Student: A lone tryptophan sits at one end of this site on the rubrerythrin diiron-binding domain-containing protein from Paenibacillaceae.

The target is: MPQPGLANWPYHRSSDMVITLIQQSIQGERNDELFYDFLIKLAPTPQEKEVITGIRDDERKHRAMFRTLYTQLTGKAPAVADGAPEQLPASYLEGIEKALLGELKAFEKYRTIYLHINPQYRDWIFEIMTDEIKHAGYYNWLYAKNK

The starting minibinder is: SAELSPEELVRLQRDMLEEYDVMAALIDGIAEVFARNGASLDRIGALFAAIEEDPAVLERTLSSYAPSFSEEDRAQFPRILALNEALQEVRARR

Predicted structure:
Amino acid sequence: MPQPGLANWPYHRSSDMVITLIQQSIQGERNDELFYDFLIKLAPTPQEKEVITGIRDDERKHRAMFRTLYTQLTGKAPAVADGAPEQLPASYLEGIEKALLGELKAFEKYRTIYLHINPQYRDWIFEIMTDEIKHAGYYNWLYAKNK
Amino acid sequence: SAELSPEELVRLQRDMLEEYDVMAALIDGIAEVFARNGASLDRIGALFAAIEEDPAVLERTLSSYAPSFSEEDRAQFPRILALNEALQEVRARR
């Protein structure tokens, strides 16, 4: 059928879109771990190291949650995401700014997942989504402290 | 501004990537087996949290539920347990 009905179109795209967004959320996880480890080493105080370590631990939990969701929705394990190598930030402050902006972009993506995913999975997305805002708050504080 | 040497950075990156590859494989193996056997996301998440606190929980959990799993799923237990051990070994090296 070359003309799918308008009432059916969002339904089909929602399912494919959700899986695509979850897969995108798994992609690049290896580079993210190197990024956080680098920031933790650069952090100038034990307090800042502790805050960033907590964010990294949250992100590890989020990756496990997204991988589990992918497996539940598709019946198979996600492929290992081999993104292009990313350049590490030139400074702590540059890294904090990049992380802050990344958290805000991720929040918008996760909100889209939340709005379209089967309701039985929404509690996990809500936790991940609100953690991103918590992380953005921490990065904004770290930026202000070090500017 | 104490930066790692180029050699130290390459080795650290390799070690971190090894850890995450093992961890990802472990997560996927557990998710496949438990999801195929009807475990909810909440139960799988609780299992991950328990394993993080005490890695020995995985072997006990697999043994406890073994009669409920198919022969095909039980055939995956040695690989899943080996990944769990490998993860602990990689983490211990840091």

How are its variants judged?

Tutor: Every effect rests on how a structure prediction model rates the interface, so structures and outcomes are computed, not measured. Each design alters the baseline, the best binder so far.

Student: Take A24E with R94V. Binder Ala24, in helix 1, touches target Arg67, while Arg94 lies near the target's like-charged Arg56 and Arg60.

Tutor: The pair is predicted to impair binding. Glu24 forms a salt bridge with Arg67 and Val94 makes no lasting contact, but the binder shifts, which may outweigh the better charge pairing.

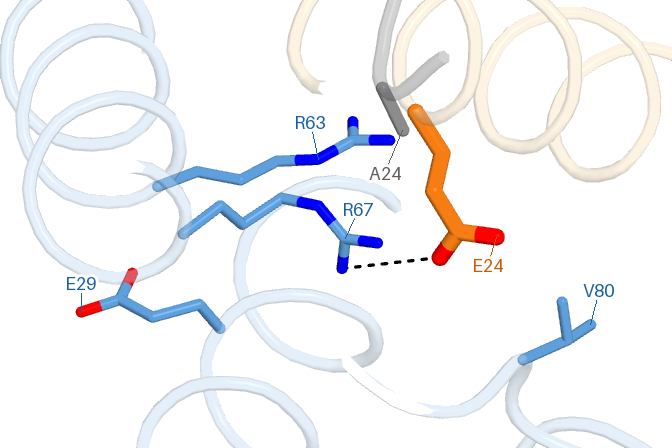
A24E near target Arg63 and Arg67, with the old side chain gray, the new orange and target residues blue. Only one of the repeated predictions is pictured each time, with dashes for its possible hydrogen bonds; the text goes by what most predictions agree on, which may be fewer bonds.

Student: What about E19I with E32R? Binder Glu19 grazes target Arg60, and Glu32 hydrogen-bonds to the backbone of target Ala77.

Tutor: Predicted binding is much weaker, with no reliable placement. Arginine probably cannot replace glutamate as a hydrogen-bond acceptor, though either substitution could be responsible.

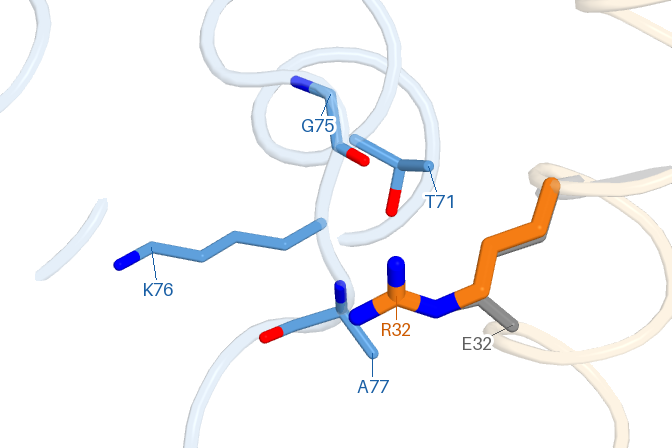
E32R overlaid on the baseline pose, near target Lys76 and Ala77.

Student: And L4V with L41V? Binder Leu4 brushes target Lys41, while Leu41, in helix 2, nestles against target Leu69, Gln72, Tyr121 and that tryptophan, Trp124.

Tutor: This design is predicted to bind more weakly. Val4 loses contact and Val41 keeps only Gln72 and Trp124, so lost packing may contribute.

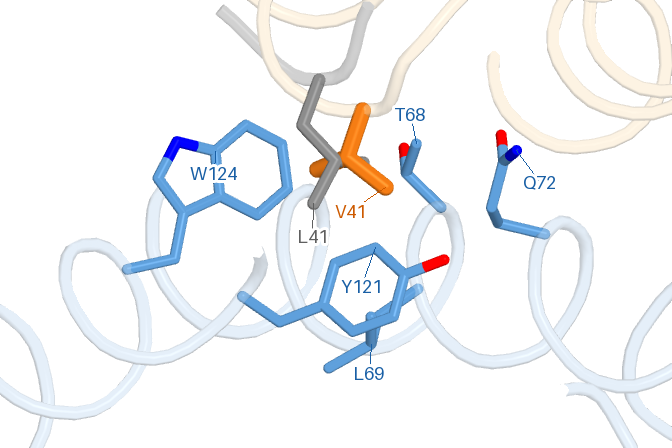
L41V beside target Leu69, Gln72, Tyr121 and Trp124.

Student: A24Y and A31Y replace alanines, the first against target Arg67, the second against target Thr68 and Thr71.

Tutor: Together they are predicted to impair binding greatly. No dependable pose emerges, perhaps because the rings crowd closely meeting helices.

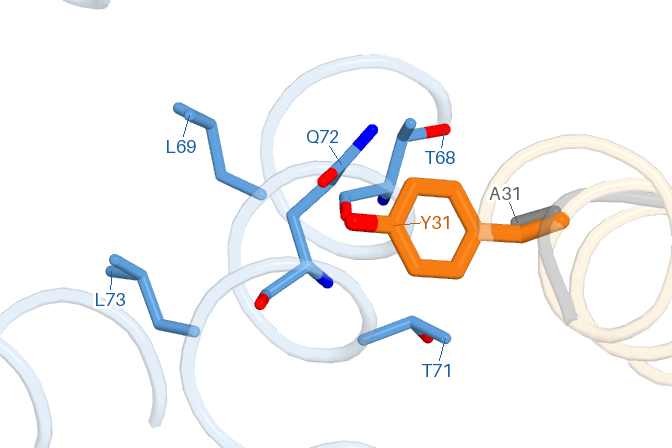
A31Y overlaid on the baseline pose, near target Thr68 and Thr71.

Student: What does M23S do? Binder Met23 only skims target Arg63.

Tutor: It is predicted to improve binding and joins the baseline. Ser23 has no steady partner here, and binder Ala35 leaves target Gln72, so the contacts don't explain the gain.

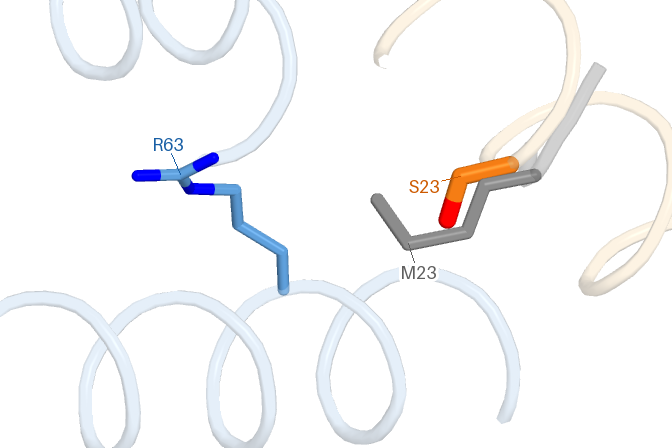
M23S beside target Arg63.

Student: Next come L12F and M16V, in helix 1. Leu12 rests on target Asp37, Phe38 and Lys41, and Met16 on target Glu33, Leu34 and Asp37.

Tutor: The design is predicted to bind much more tightly and becomes the baseline. Both positions keep their partners. An aromatic ring beside a compact valine may fit this surface better, but neither earns the credit alone.

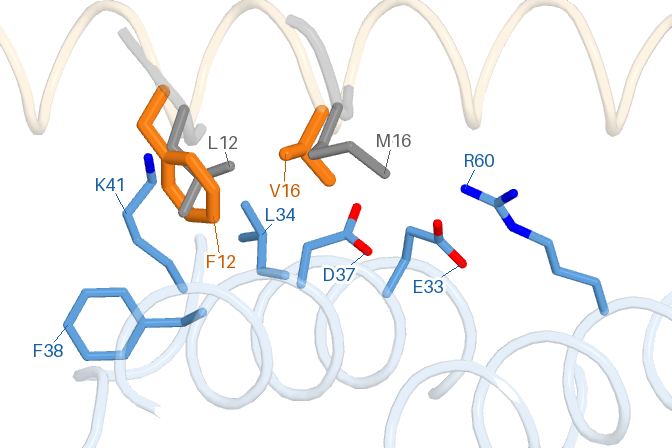
L12F and M16V against target Leu34, Asp37, Phe38 and Lys41.

Student: Suppose F12L restores leucine at that patch, while D21A removes binder Asp21's salt bridge to target Arg30?

Tutor: Much weaker binding is predicted. The binder moves, Leu12 merely grazes target Leu104, and Ala21 has no partner. The ring, the bridge or both probably hold helix 1 in place.

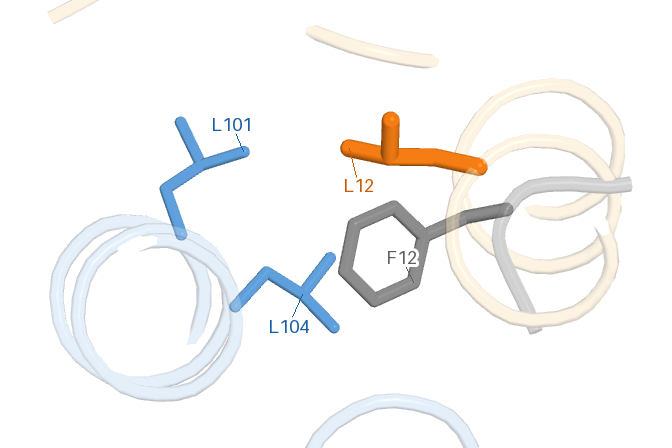
F12L near target Leu101 and Leu104, with the old binder overlaid on the new pose.

Student: How about A35T with L41A? In this baseline, binder Ala35 touches target Gln72, and Leu41 meets the patch around target Trp124.

Tutor: They are predicted to improve binding, and both carry forward. Thr35 touches target Thr71 and hydrogen-bonds to Gln72, as does Ala41's backbone, while binder Asp42 bonds to Trp124. A closer approach may allow these polar contacts.

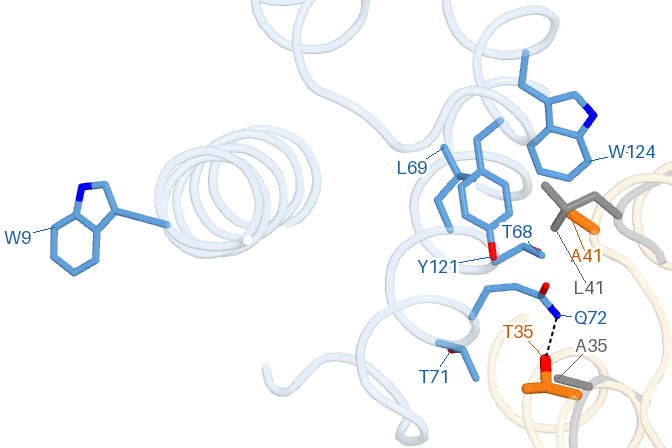
L41A and A35T around target Thr71, Gln72 and Trp124.

Student: And V16F with F48L? Binder Val16 sits on target Glu33, Leu34 and Asp37, and Phe48, in helix 2, on target Ala64.

Tutor: This one is predicted to bind far more weakly. Phe16 keeps those neighbors, but the pose changes and Leu48 loses contact. Crowding at 16 or lost packing at 48 could explain it.

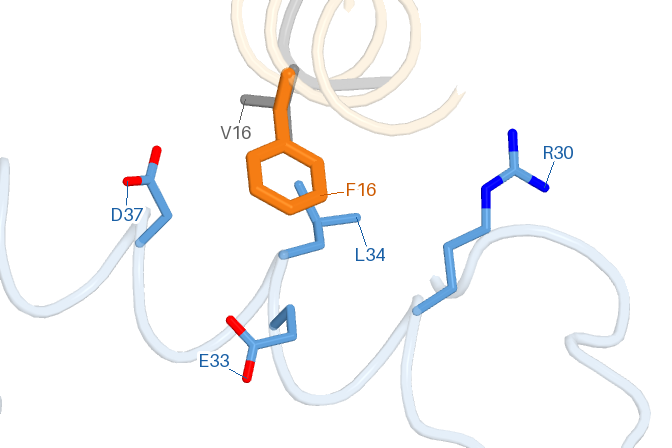
V16F near target Glu33, Leu34 and Asp37, with the old binder overlaid on the new pose.

Student: Consider I44E with R94L. Binder Ile44 leans on target Thr68, and Arg94 now pairs with target Asp37.

Tutor: The prediction is severely impaired binding, without a trustworthy pose. Burying a charge at 44 may be costly, as may losing the salt bridge.

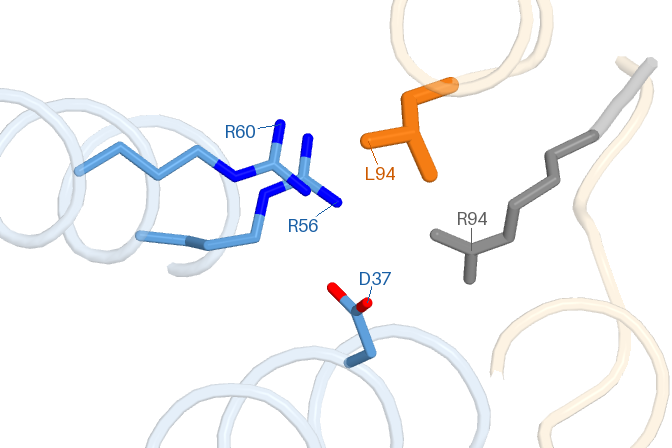
R94L overlaid on the baseline pose, near target Asp37, Arg56 and Arg60.

Student: S40Y changes a binder loop serine that brushes target Gln72. What follows?

Tutor: Alone, it is predicted to impair binding greatly. Tyr40 finds no stable partner, and binder Thr35 loses its bond to Gln72, suggesting that bulk here disturbs neighboring contacts.

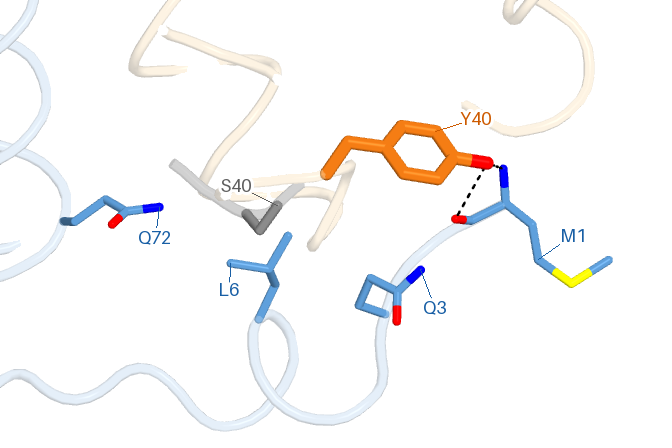
S40Y with target Met1, Gln3, Leu6 and Gln72.

Student: What of A39V with A56D? Binder Ala39 bonds through its backbone to target Gln72, while Ala56, in helix 3, has no regular partner.

Tutor: Predicted binding is about the same, so the baseline stays. Val39 keeps the bond, which needs no particular side chain, and Asp56 remains unengaged.

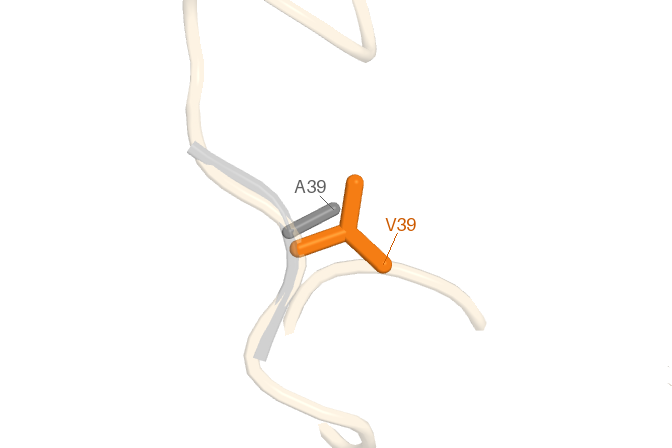
A39V, with no target residue close enough to draw.

Student: Then A24L with I27F? Binder Ala24 now just skims target Arg67, while Ile27 lies against target Arg63, Ala64 and Arg67.

Tutor: The design is predicted to bind much more weakly. Leu24 reaches Arg67, but Phe27 disengages, and binder Tyr20 and Ser23 lose hydrogen bonds to those arginines. This stretch seems short of room.

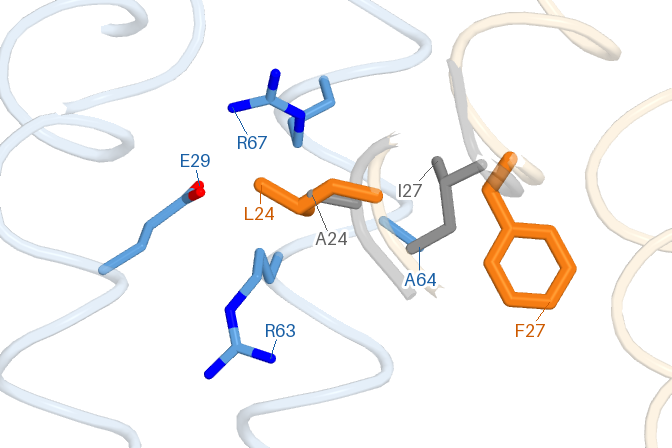
I27F and A24L near target Arg63, Ala64 and Arg67.

Student: And L4I with A31P? Binder Leu4 contacts target Lys41, and Ala31 contacts target Thr71.

Tutor: Far weaker binding is expected. Ile4 adds target Phe38, but Pro31 moves to target Thr68, and binder positions 32, 35 and 41 lose packing. Proline probably distorts helix 1.

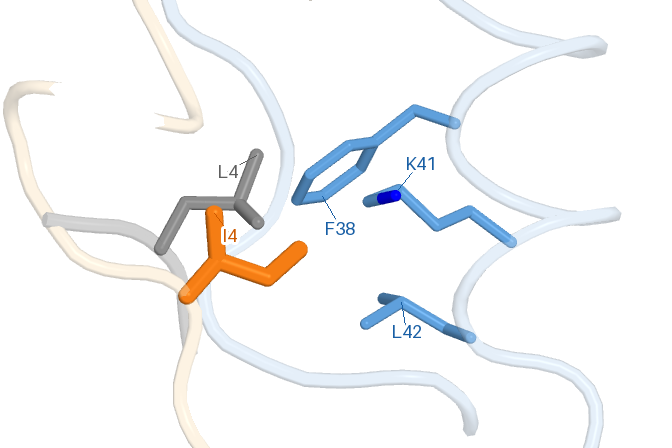
L4I beside target Phe38, Lys41 and Leu42.

Student: A31I replaces the same alanine, and G45R replaces a helix 2 glycine at the fringe of target Trp124.

Tutor: Predicted binding hardly changes, and neither is kept. Ile31 adds target Arg67 and Thr68, while Arg45 rests on target Met65 and Trp124 and pairs with Glu127. Repulsion from target Lys61 and hydrogen bonds lost elsewhere may offset this.

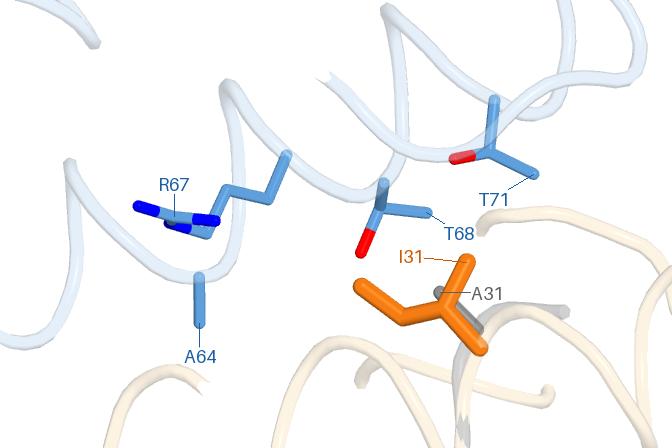
A31I against target Arg67, Thr68 and Thr71.

Student: What about E19R with A41L? Binder Glu19 now forms a salt bridge with target Arg60, and Ala41 has its backbone bond to target Gln72.

Tutor: They are predicted to impair binding. Arg19 pairs with target Asp37 but sits near Arg60, and Leu41 packs more widely but loses the backbone bond. Either trade could be unfavorable.

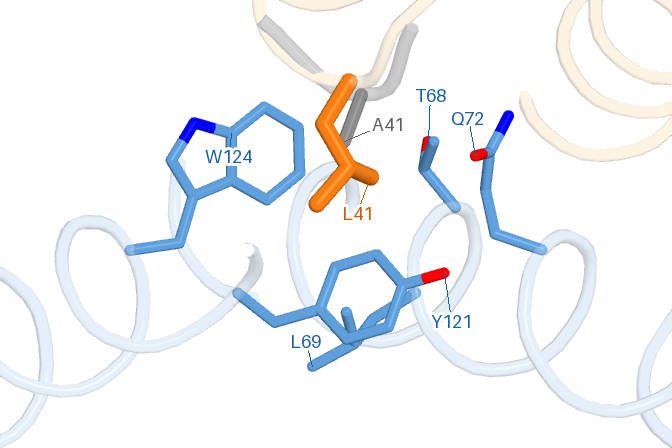
A41L among target Leu69, Gln72, Tyr121 and Trp124.

Student: And Y20W with R91Q? Binder Tyr20 hydrogen-bonds to target Glu29 and Arg67, while Arg91 lies near target Arg60.

Tutor: This design is predicted to bind far more weakly. Gln91 removes a repulsion, but Trp20, resting on target Glu29, Arg30 and Glu33, makes neither bond. The tyrosine hydroxyl likely matters.

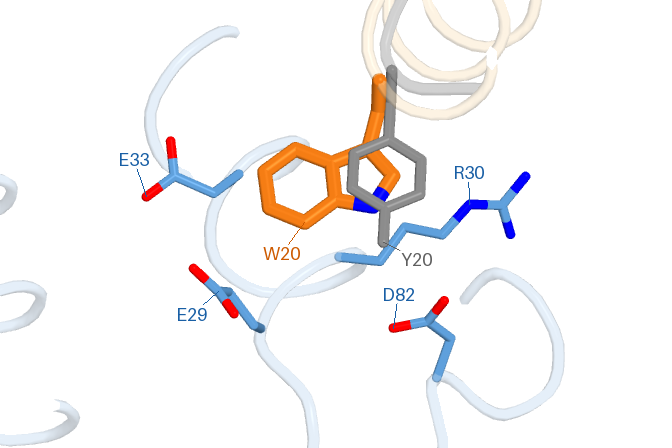
Y20W near target Glu29, Arg30 and Glu33, with the old binder overlaid on the new pose.

Student: E32D and I44S shorten binder Glu32, bonded to target Ala77, and Ile44, against target Thr68.

Tutor: They are predicted to impair binding sharply. Neither new residue holds a contact, and the binder shifts. Reach at 32, hydrophobic packing at 44 or both appear important.

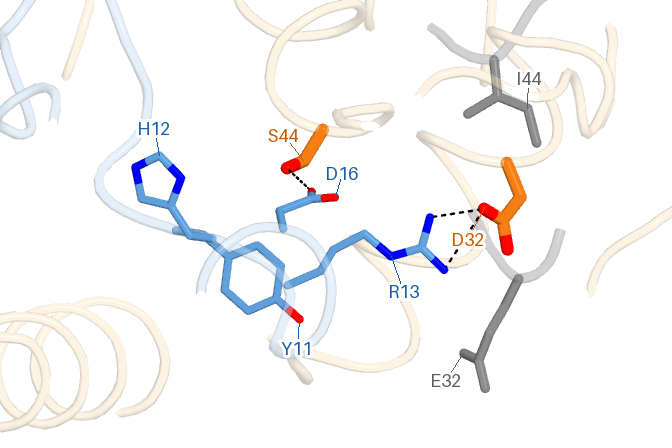
I44S and E32D with target Tyr11, His12, Arg13 and Asp16, the old binder overlaid on the new pose.

Student: Which design comes out best?

Tutor: The one carrying L12F, M16V, M23S, A35T and L41A. It has a confidently modelled interface and is predicted to bind much more tightly than the start.

Its sequence is: SAELSPEELVRFQRDVLEEYDVSAALIDGIAEVFTRNGASADRIGALFAAIEEDPAVLERTLSSYAPSFSEEDRAQFPRILALNEALQEVRARR

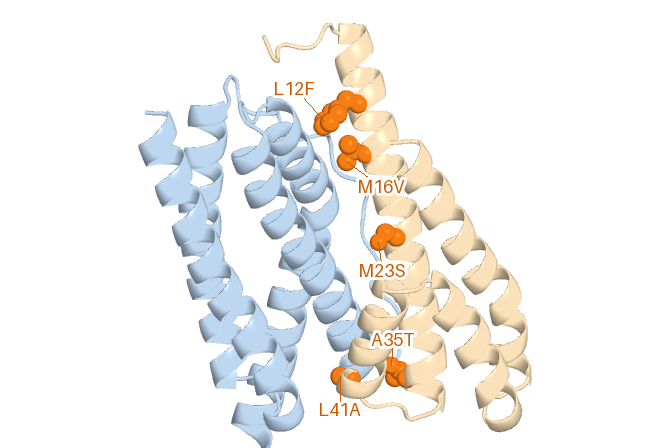
The final complex, target pale blue and binder pale orange, with side chains changed from the start as orange spheres.

Student: So what does this target want from a binder?

Tutor: Most substitutions come in pairs, so individual roles are inferred. Along helix 1, the predictions favor aromatic Phe12 and compact Val16 against the target surface around Leu34 and Phe38, then small residues at 23 and 24 beside aliphatic Ile27. Acidic Glu19, Asp21 and Asp28 meet target Arg60, Arg30 and Arg67, while binder Tyr20 and Glu32 supply hydrogen bonds. Around target Gln72 and Trp124, they favor polar Thr35 and small residues at 40 and 41, backed by hydrophobic Ile44 and Phe48. They disfavor proline within helix 1, extra bulk at 16, 24, 27 or 40, polar residues at 44, and new contacts bought at the cost of existing hydrogen bonds.